# Fitting a nanobody to the strands and loops of ferrous iron transport protein A

A protein surface made of strands and loops poses a mixed chemical problem. Its nonpolar side chains favor burial, while its polar groups and exposed backbone must give up water when covered and need new partners in return. A binder has to meet both demands with one shape. Here the surface belonged to ferrous iron transport protein A from Gammaproteobacteria, and the binder was a nanobody.

Target sequence: MDAAVAADNIVTLDHVPTWAQARITRIQGDKGLARRLLGLGLRVGSEITVLQQRRRGVVVASAGTRVALGSSVADKLLMQPLDQ

Starting nanobody: ELQLVESGGGLVQAGGSLTVSCAASGFTFSRYGVGWSRQAPGKERELVAYITTSGSTFYEDTVKGRFTISRDNAKNTLYLQMNSLKPEDTAMYYCARGGTIRNGEPYWGQGTQVTVSG

Predicted starting complex, target first:
Amino acid sequence: MDAAVAADNIVTLDHVPTWAQARITRIQGDKGLARRLLGLGLRVGSEITVLQQRRRGVVVASAGTRVALGSSVADKLLMQPLDQ
Amino acid sequence: ELQLVESGGGLVQAGGSLTVSCAASGFTFSRYGVGWSRQAPGKERELVAYITTSGSTFYEDTVKGRFTISRDNAKNTLYLQMNSLKPEDTAMYYCARGGTIRNGEPYWGQGTQVTVSG
Repeated sequence: MDAAVAADNIVTLDHVPTWAQARITRIQGDKGLARRLLGLGLRVGSEITVLQQRRRGVVVASAGTRVALGSSVADKLLMQPLDQ
Repeated sequence: ELQLVESGGGLVQAGGSLTVSCAASGFTFSRYGVGWSRQAPGKERELVAYITTSGSTFYEDTVKGRFTISRDNAKNTLYLQMNSLKPEDTAMYYCARGGTIRNGEPYWGQGTQVTVSG
């Protein structure tokens, strides 16, 4: 698994393992993506737990809410590890 | 040496209650999310409940309202209080340390059997 950004073990969301906790540190995309994610309760600083990695995307828990994200979204969320 | 040791399983009547515990060692417990999974014979392992380093919780829908996960970081211990037990809850219950970006998949304990009769 390659990190999308090398520093401090930062990876895109599609490379975060199951049950790992991570924080969204950057959203790589346009403001429309950031707005759509905010409508789902996800923004820079949001802490998430990956519940399931799928071929077409990822299911996360954020603030007790389950959110499903497609792979084209997941590969644009840069994640900082929270548990090490 | 990293270890997760489950205990507290047993036979209980439907409608009853049971608490299972997990003693953790060999890693800094407070820095990991932890949780419970279960597996019935012939079925896939499924997430039951998960608690984050900050204390936030997640529950599988069929156990929500009946099961309560908690952690005691001072004792390196994870708990699952199970109330209103049903025969469908019969399974081997496994404690797990959540996966990490650095190390990949979750680490699992050996499990404790919960059998709900009636």

Every structure and binding outcome here came from computational prediction, and none was measured. A script chose the substitutions, and each candidate was compared with the template, meaning the best design up to that point. Substitutions always refer to the binder, and numbering runs sequentially along each chain, without an antibody scheme. The first template had no reliably predicted position on the target.

## The CDR2 side of the binder

With T57Q introduced, the predicted verdict for binding was essentially no change. Glutamine offered a longer polar side chain in CDR2, but neither version could be placed reliably on the target, so there were no contacts to compare. The template kept T57.

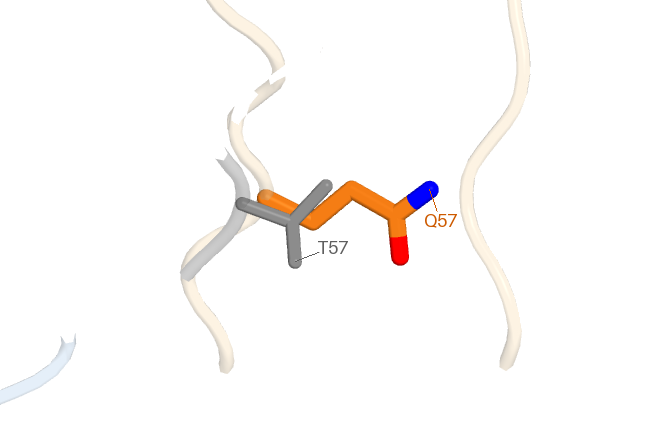
T57Q is shown with no target residue near enough to draw, in close-up colors of gray for the old side chain, orange for the new and blue for the target. The close-ups each come from a single predicted structure, whose polar contacts are dashed; only those that persist from model to model count as bonds in the text.

Y50L likely made the nanobody a tighter binder than the template, according to the prediction. A defined complex appeared, with this CDR2 leucine resting against the target's W19. Leucine suits the broad nonpolar face of a tryptophan, although without a dependable earlier structure it was unclear why tyrosine had done worse. This candidate became the template.

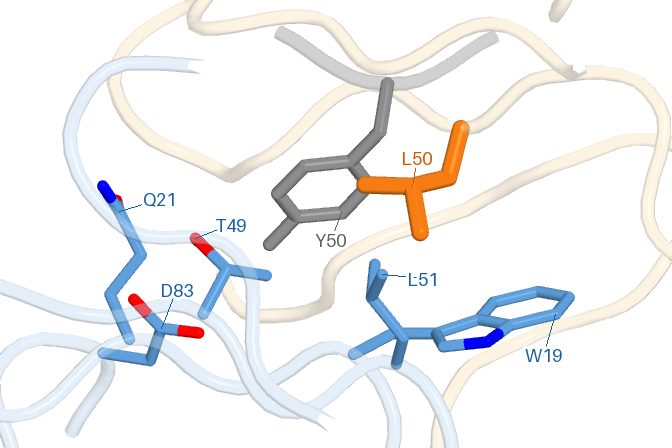
Y50L is shown with target residues W19, Q21, T49, L51 and D83.

## Around the target's T18 and W19

When the binder underwent G99I, its complex was predicted to form far less readily. The backbone of this CDR3 glycine had hydrogen-bonded to the target's T18, including main chain to main chain. With isoleucine, no dependable complex emerged. Such a close approach may have needed glycine's small size or flexibility, and G99 stayed.

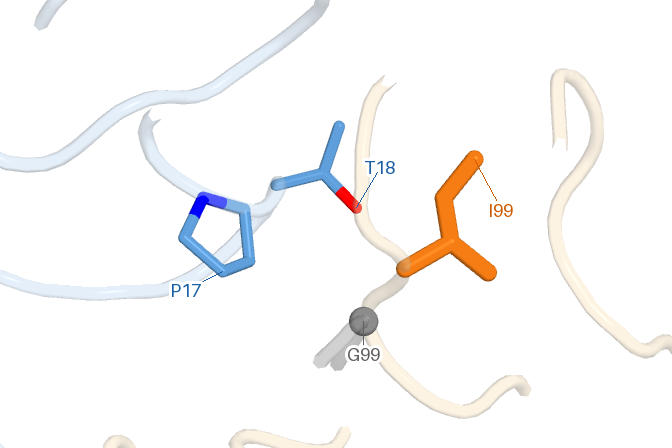
G99I is shown beside target residues P17 and T18.

For V34I, the computed verdict was binding about the same as before. Valine at this CDR1 position only grazed the target's W19, and so did isoleucine. The extra carbon apparently found nothing useful to cover, and the substitution was not carried forward.

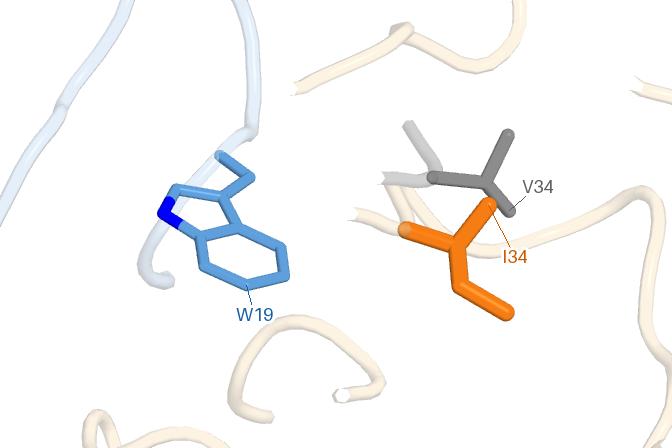
V34I is shown beside target residue W19.

## CDR2 and CDR3 across the target face

L50Y+T52F+I101V likely made the nanobody a far tighter binder, by the prediction. Where L50 had simply leaned on the target's W19, the restored tyrosine lay against target W19 and T49 and hydrogen-bonded to both, reaching W19 through its backbone. The binder's T52 had touched and hydrogen-bonded to target Q21; phenylalanine gave up that bond but spread across target Q21, E47, I48 and T49. In CDR3, I101 had rested on target P17, whereas V101 met target V11 and P81.

The whole binder also shifted. Its framework residues S37 and L47 reached target W19 and L51, respectively. Its T53 left target D83 and made a backbone hydrogen bond to target Q21, while its S54 lost a bond to that glutamine. Aromatic rings lying across the strands offered a plausible explanation, but no single substitution could take the credit. All three entered the template, and the return of tyrosine suggested that its value depended on its neighbors.

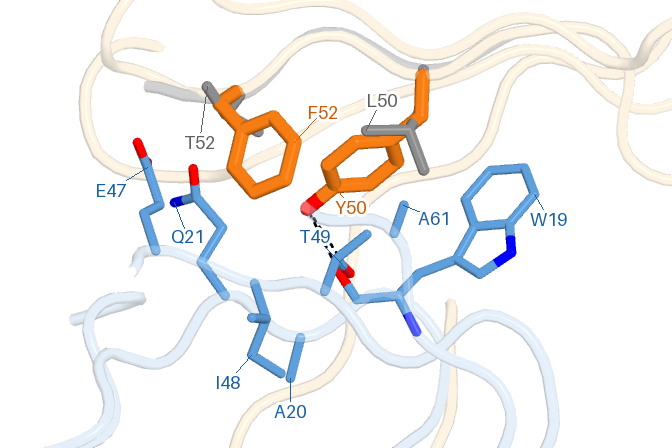
T52F and L50Y are shown with target residues including W19, Q21, E47, I48 and T49, with the old binder laid onto the new pose.

After G104N, the complex was expected to form more readily. Glycine at this CDR3 position had only brushed target P17 and T18, while asparagine made a main-chain hydrogen bond with the backbone of T18. Because that bond did not use the new side chain, asparagine may have helped by favoring a suitable loop shape. The binder's V101 lost its contact with target P81, but N104 joined the template.

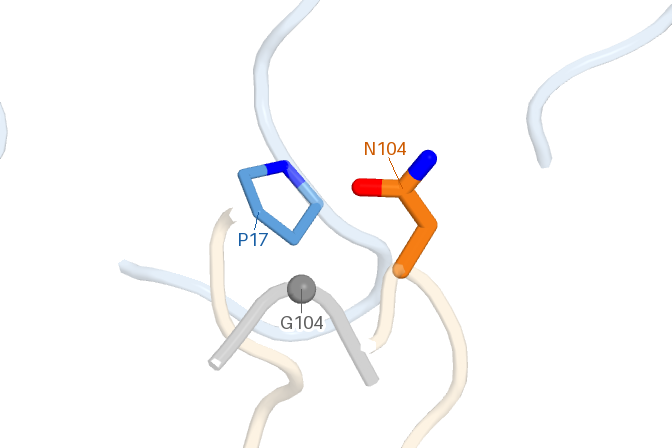
G104N is shown near target residue P17.

## The target's tail and neighboring strands

With Y32E+G33N+N103I introduced, the predicted verdict was severe impairment. In CDR1, Y32 had lain against target D83 and Q84, and the G33 backbone had hydrogen-bonded to D83. In CDR3, N103 had scarcely reached target P17. The candidate had no reliable placement and was set aside. Glutamate near an aspartate could have caused repulsion, and asparagine could have crowded the glycine's space, but the effects were not separated.

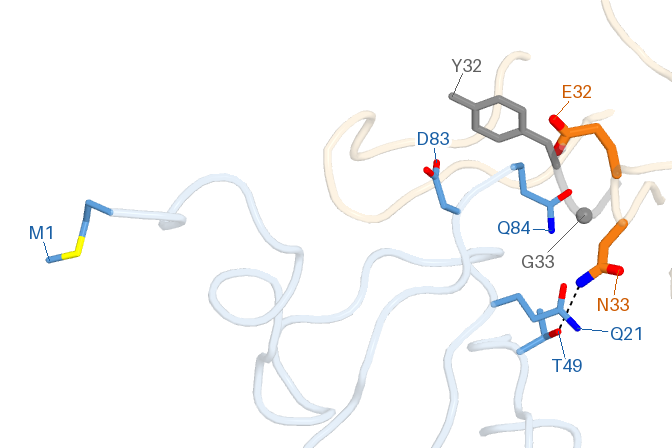
G33N and Y32E are shown with target residues M1, Q21, T49, D83 and Q84.

Y50K, as modelled, likely made the nanobody a much looser binder. Tyrosine had supplied both packing and hydrogen bonds at target W19 and T49, and with lysine the complex became uncertain. Lysine can donate hydrogen bonds, but it is flexible and costly to bury. Since both leucine and tyrosine had supported defined complexes, this position seemed to prefer an uncharged side chain with a substantial nonpolar surface. Y50 stayed.

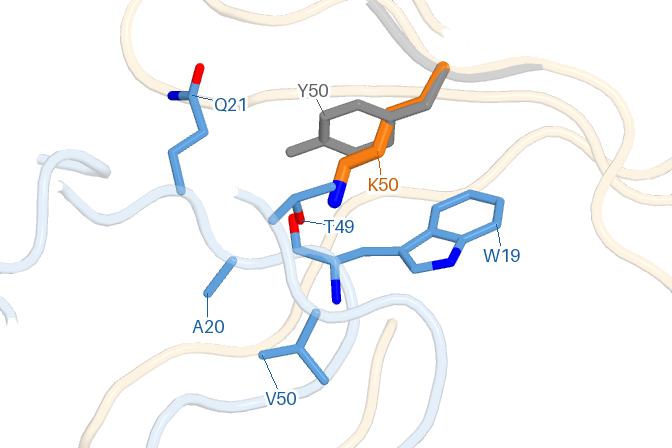
Y50K is shown with target residues W19, A20, Q21, T49 and V50, with the variant laid onto the template's pose.

When the binder underwent F52R, the complex was computed to form much less readily. Phenylalanine had covered target Q21 and the strand from E47 to T49. In a shifted pose, arginine kept Q21 but turned toward target D83 and Q84 and hydrogen-bonded to the target's W19 backbone. The binder's R31 and T53 gained hydrogen bonds with target Q84, while its Y32 came off the tail and its L47 left target L51. The new polar contacts apparently could not repay the lost packing, and F52 stayed.

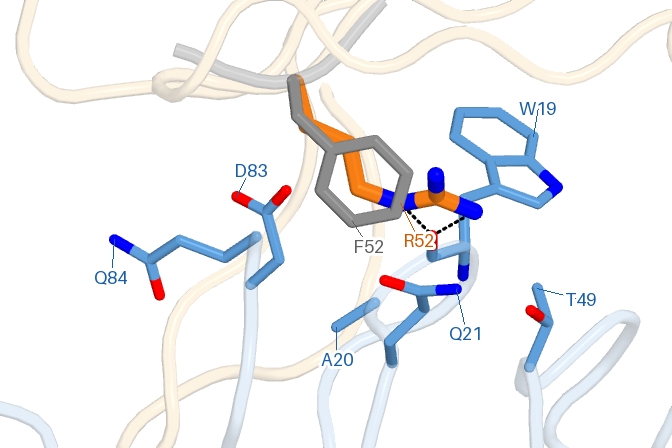
F52R is shown with target residues including W19, Q21, T49, D83 and Q84, with the old binder laid onto the new pose.

For T57K+F58W+V101W, the predicted verdict was a large impairment. In CDR2, T57 had skimmed target G64, and lysine found no lasting partner. F58 had stretched over target L51, A61, G64, T65 and R66, but tryptophan retained only L51. In CDR3, W101 reached target V11, H15, V16, P17 and P81, where valine had hardly met P17. The binder's Y50 also lost its hydrogen bond to target T49. Wider contact in one region seemingly failed to offset losses along the strands, though the blame could not be divided. The template was unchanged.

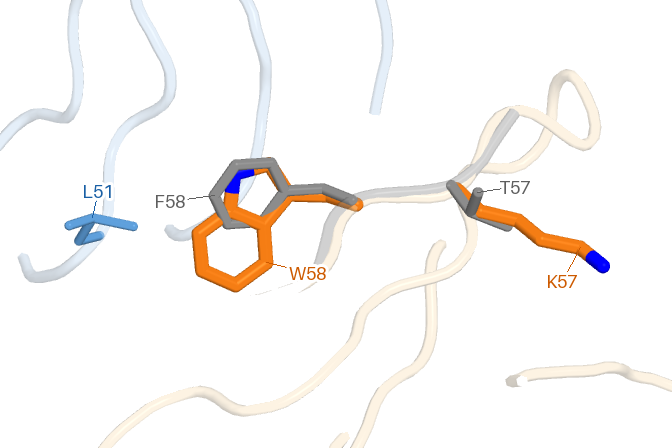
F58W and T57K are shown with target residue L51, with the old binder laid onto the new pose.

## CDR3 along the target's P17 to A20

Y50H+V101I+N104W likely made the nanobody a far looser binder in the prediction. In the template, Y50 engaged target W19 and T49, V101 lay lightly on target P17, and N104 paired with the target's T18 backbone. The candidate yielded no trustworthy arrangement and was dropped. Histidine may have lacked tyrosine's reach, or tryptophan may have distorted CDR3, but neither was tested alone.

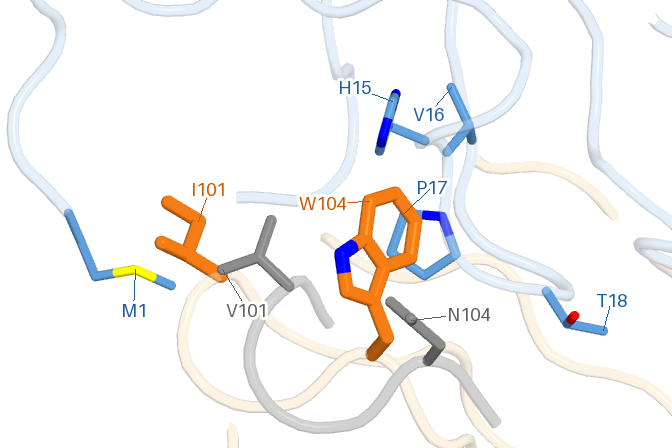
N104W and V101I are shown with target residues including H15, V16, P17 and T18, with the variant laid onto the template's pose.

After G98I, the complex was expected to form far less readily. This CDR3 glycine had made only glancing contact with target T18, W19 and A20, yet isoleucine left the binder without a settled position. Light contact did not necessarily mean spare room: a branched side chain probably crowded the interface or altered the loop. G98 stayed.

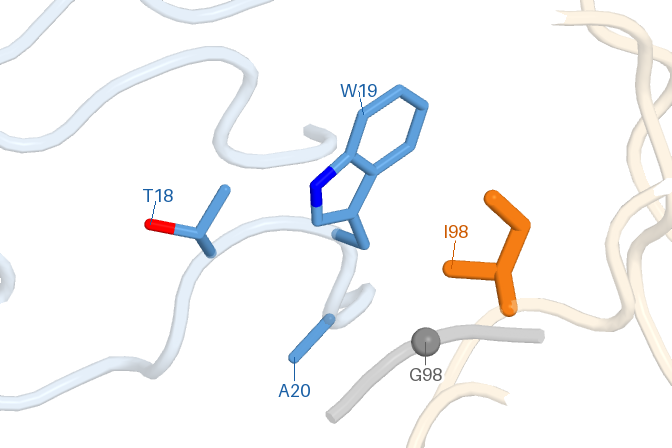
G98I is shown beside target residues T18, W19 and A20.

With T100V introduced, the computed verdict was a steep decline in binding. Threonine had only brushed target P17, and the similarly sized valine gave no dependable complex. The contacts did not explain this result, although the hydroxyl might have helped shape CDR3. The template kept T100.

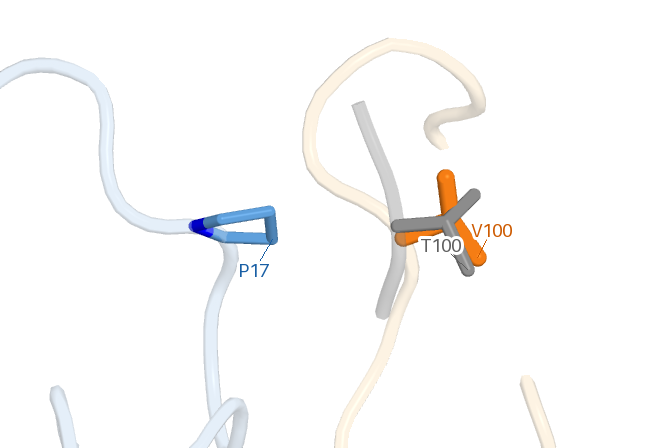
T100V is shown near target residue P17, with the variant laid onto the template's pose.

## The target's strands and adjoining loop

F52Y, by prediction, likely made the nanobody a much looser binder. With just a hydroxyl added, the ring left target E47, I48 and T49, kept Q21, met D83 and Q84, and hydrogen-bonded to the W19 backbone. As the binder shifted, its T53 and S54 gained hydrogen bonds to the target's tail, but its Y32 lost the tail and its L47 lost target L51. The resemblance to F52R suggested that a polar tip at this position promoted a less favorable pose. Phenylalanine was retained.

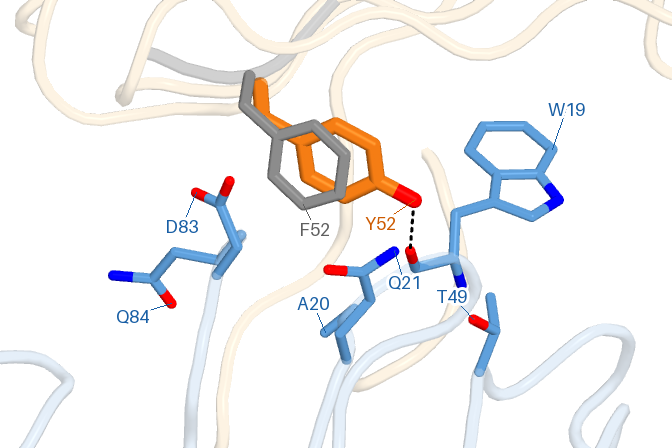
F52Y is shown with target residues including W19, Q21, T49, D83 and Q84, with the old binder laid onto the new pose.

When the binder underwent G99E, its complex was predicted to form much less readily. Glutamate preserved the main-chain bond with target T18, but the binder's N104 lost its own bond there, and its P106 and W108 came away from target W19. Together with G99I, this suggested that a sizable side chain here disturbed the seating of CDR3, even when the local bond survived. Glycine again stayed.

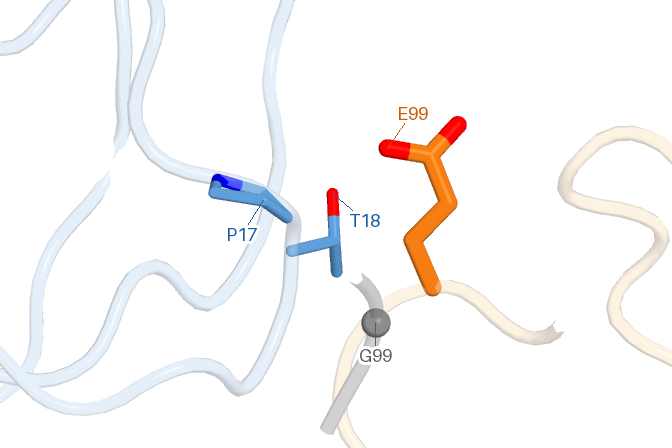
G99E is shown beside target residues P17 and T18.

## CDR1 and CDR2 near the target's Q21 and tail

For Y32L+G33F+T53H, the modelled verdict was heavy impairment. The binder's Y32 and G33 had held the target's tail, while T53 had rested on target Q21 and hydrogen-bonded to it through both backbone and side chain. The candidate could not be placed reliably and was not kept. A phenyl ring in glycine's space was a plausible obstacle, as was the loss of threonine's hydroxyl, but neither was isolated.

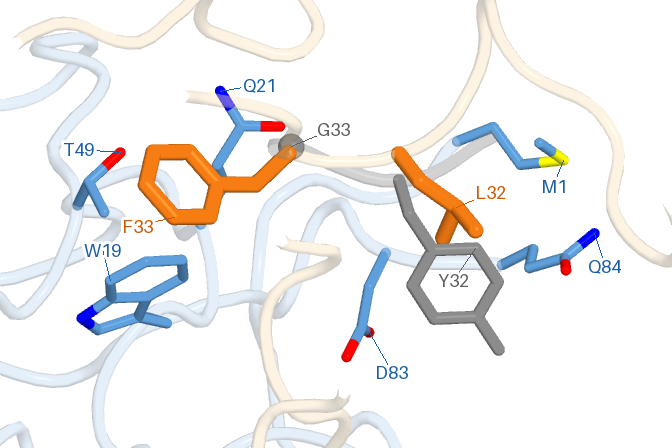
G33F and Y32L are shown with target residues including W19, Q21, D83 and Q84.

R31Y+F52L+N104H likely made the nanobody a far looser binder, as computed. In CDR1, R31 had lain against target Q84 and paired with its backbone. The binder's F52 had covered the strands, and its N104 had bonded to target T18. No convincing complex remained. Leucine may have been a poor stand-in for a flat ring, but with every CDR altered the cause stayed open. The template stood.

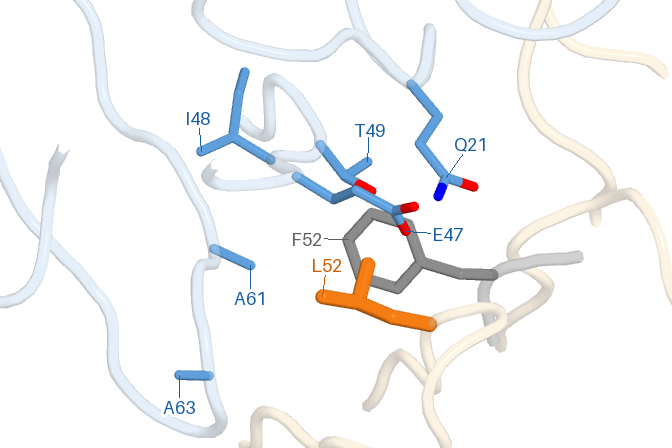
F52L is shown with target residues Q21, E47, I48, T49, A61 and A63.

## The whole interface

The best design was the template reached with G104N, which differed from the start by T52F+I101V+G104N. It was predicted to bind far better than the starting nanobody, with a confidently modelled interface.

Final nanobody: ELQLVESGGGLVQAGGSLTVSCAASGFTFSRYGVGWSRQAPGKERELVAYIFTSGSTFYEDTVKGRFTISRDNAKNTLYLQMNSLKPEDTAMYYCARGGTVRNNEPYWGQGTQVTVSG

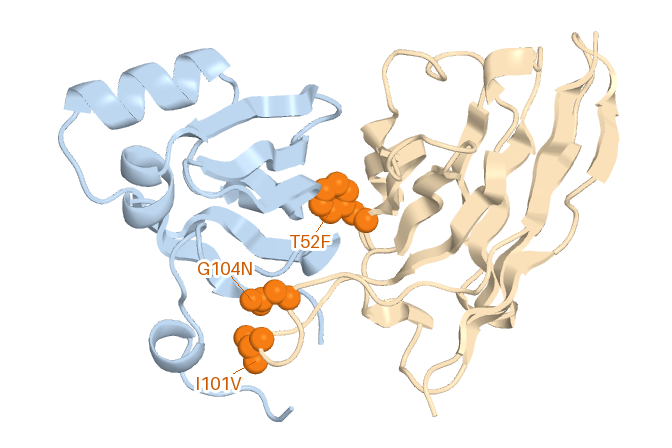
The final complex is shown with the target in pale blue, the binder in pale orange and the side chains that differ from the start as orange spheres.

The predictions favored a binder that surrounded the target's W19 with nonpolar surface, supplied here by L47, Y50, A96, P106 and W108. Across the strands, they favored tyrosine at binder position 50 for packing and hydrogen bonding, alongside phenylalanine at 52. The binder's F58 covered the patch around target L51 and A61, though it was never varied alone. Small hydroxyl side chains at binder positions 53 and 54 partnered target Q21 and E47.

At the loops, the predictions favored close backbone contact. In CDR3 that meant glycine at 98 and 99, threonine at 100 and asparagine at 104, with the main chain at 99 and 104 bonding to target T18. In CDR1, R31, Y32 and G33 held the target's D83 and Q84, although these too were changed only in combinations.

The predictions argued against lysine at binder position 50, a polar tip at 52, bulk at 98 or 99, and valine at 100. They also disfavored candidates that gained contacts at the edge of the site while giving up packing across the target's strands.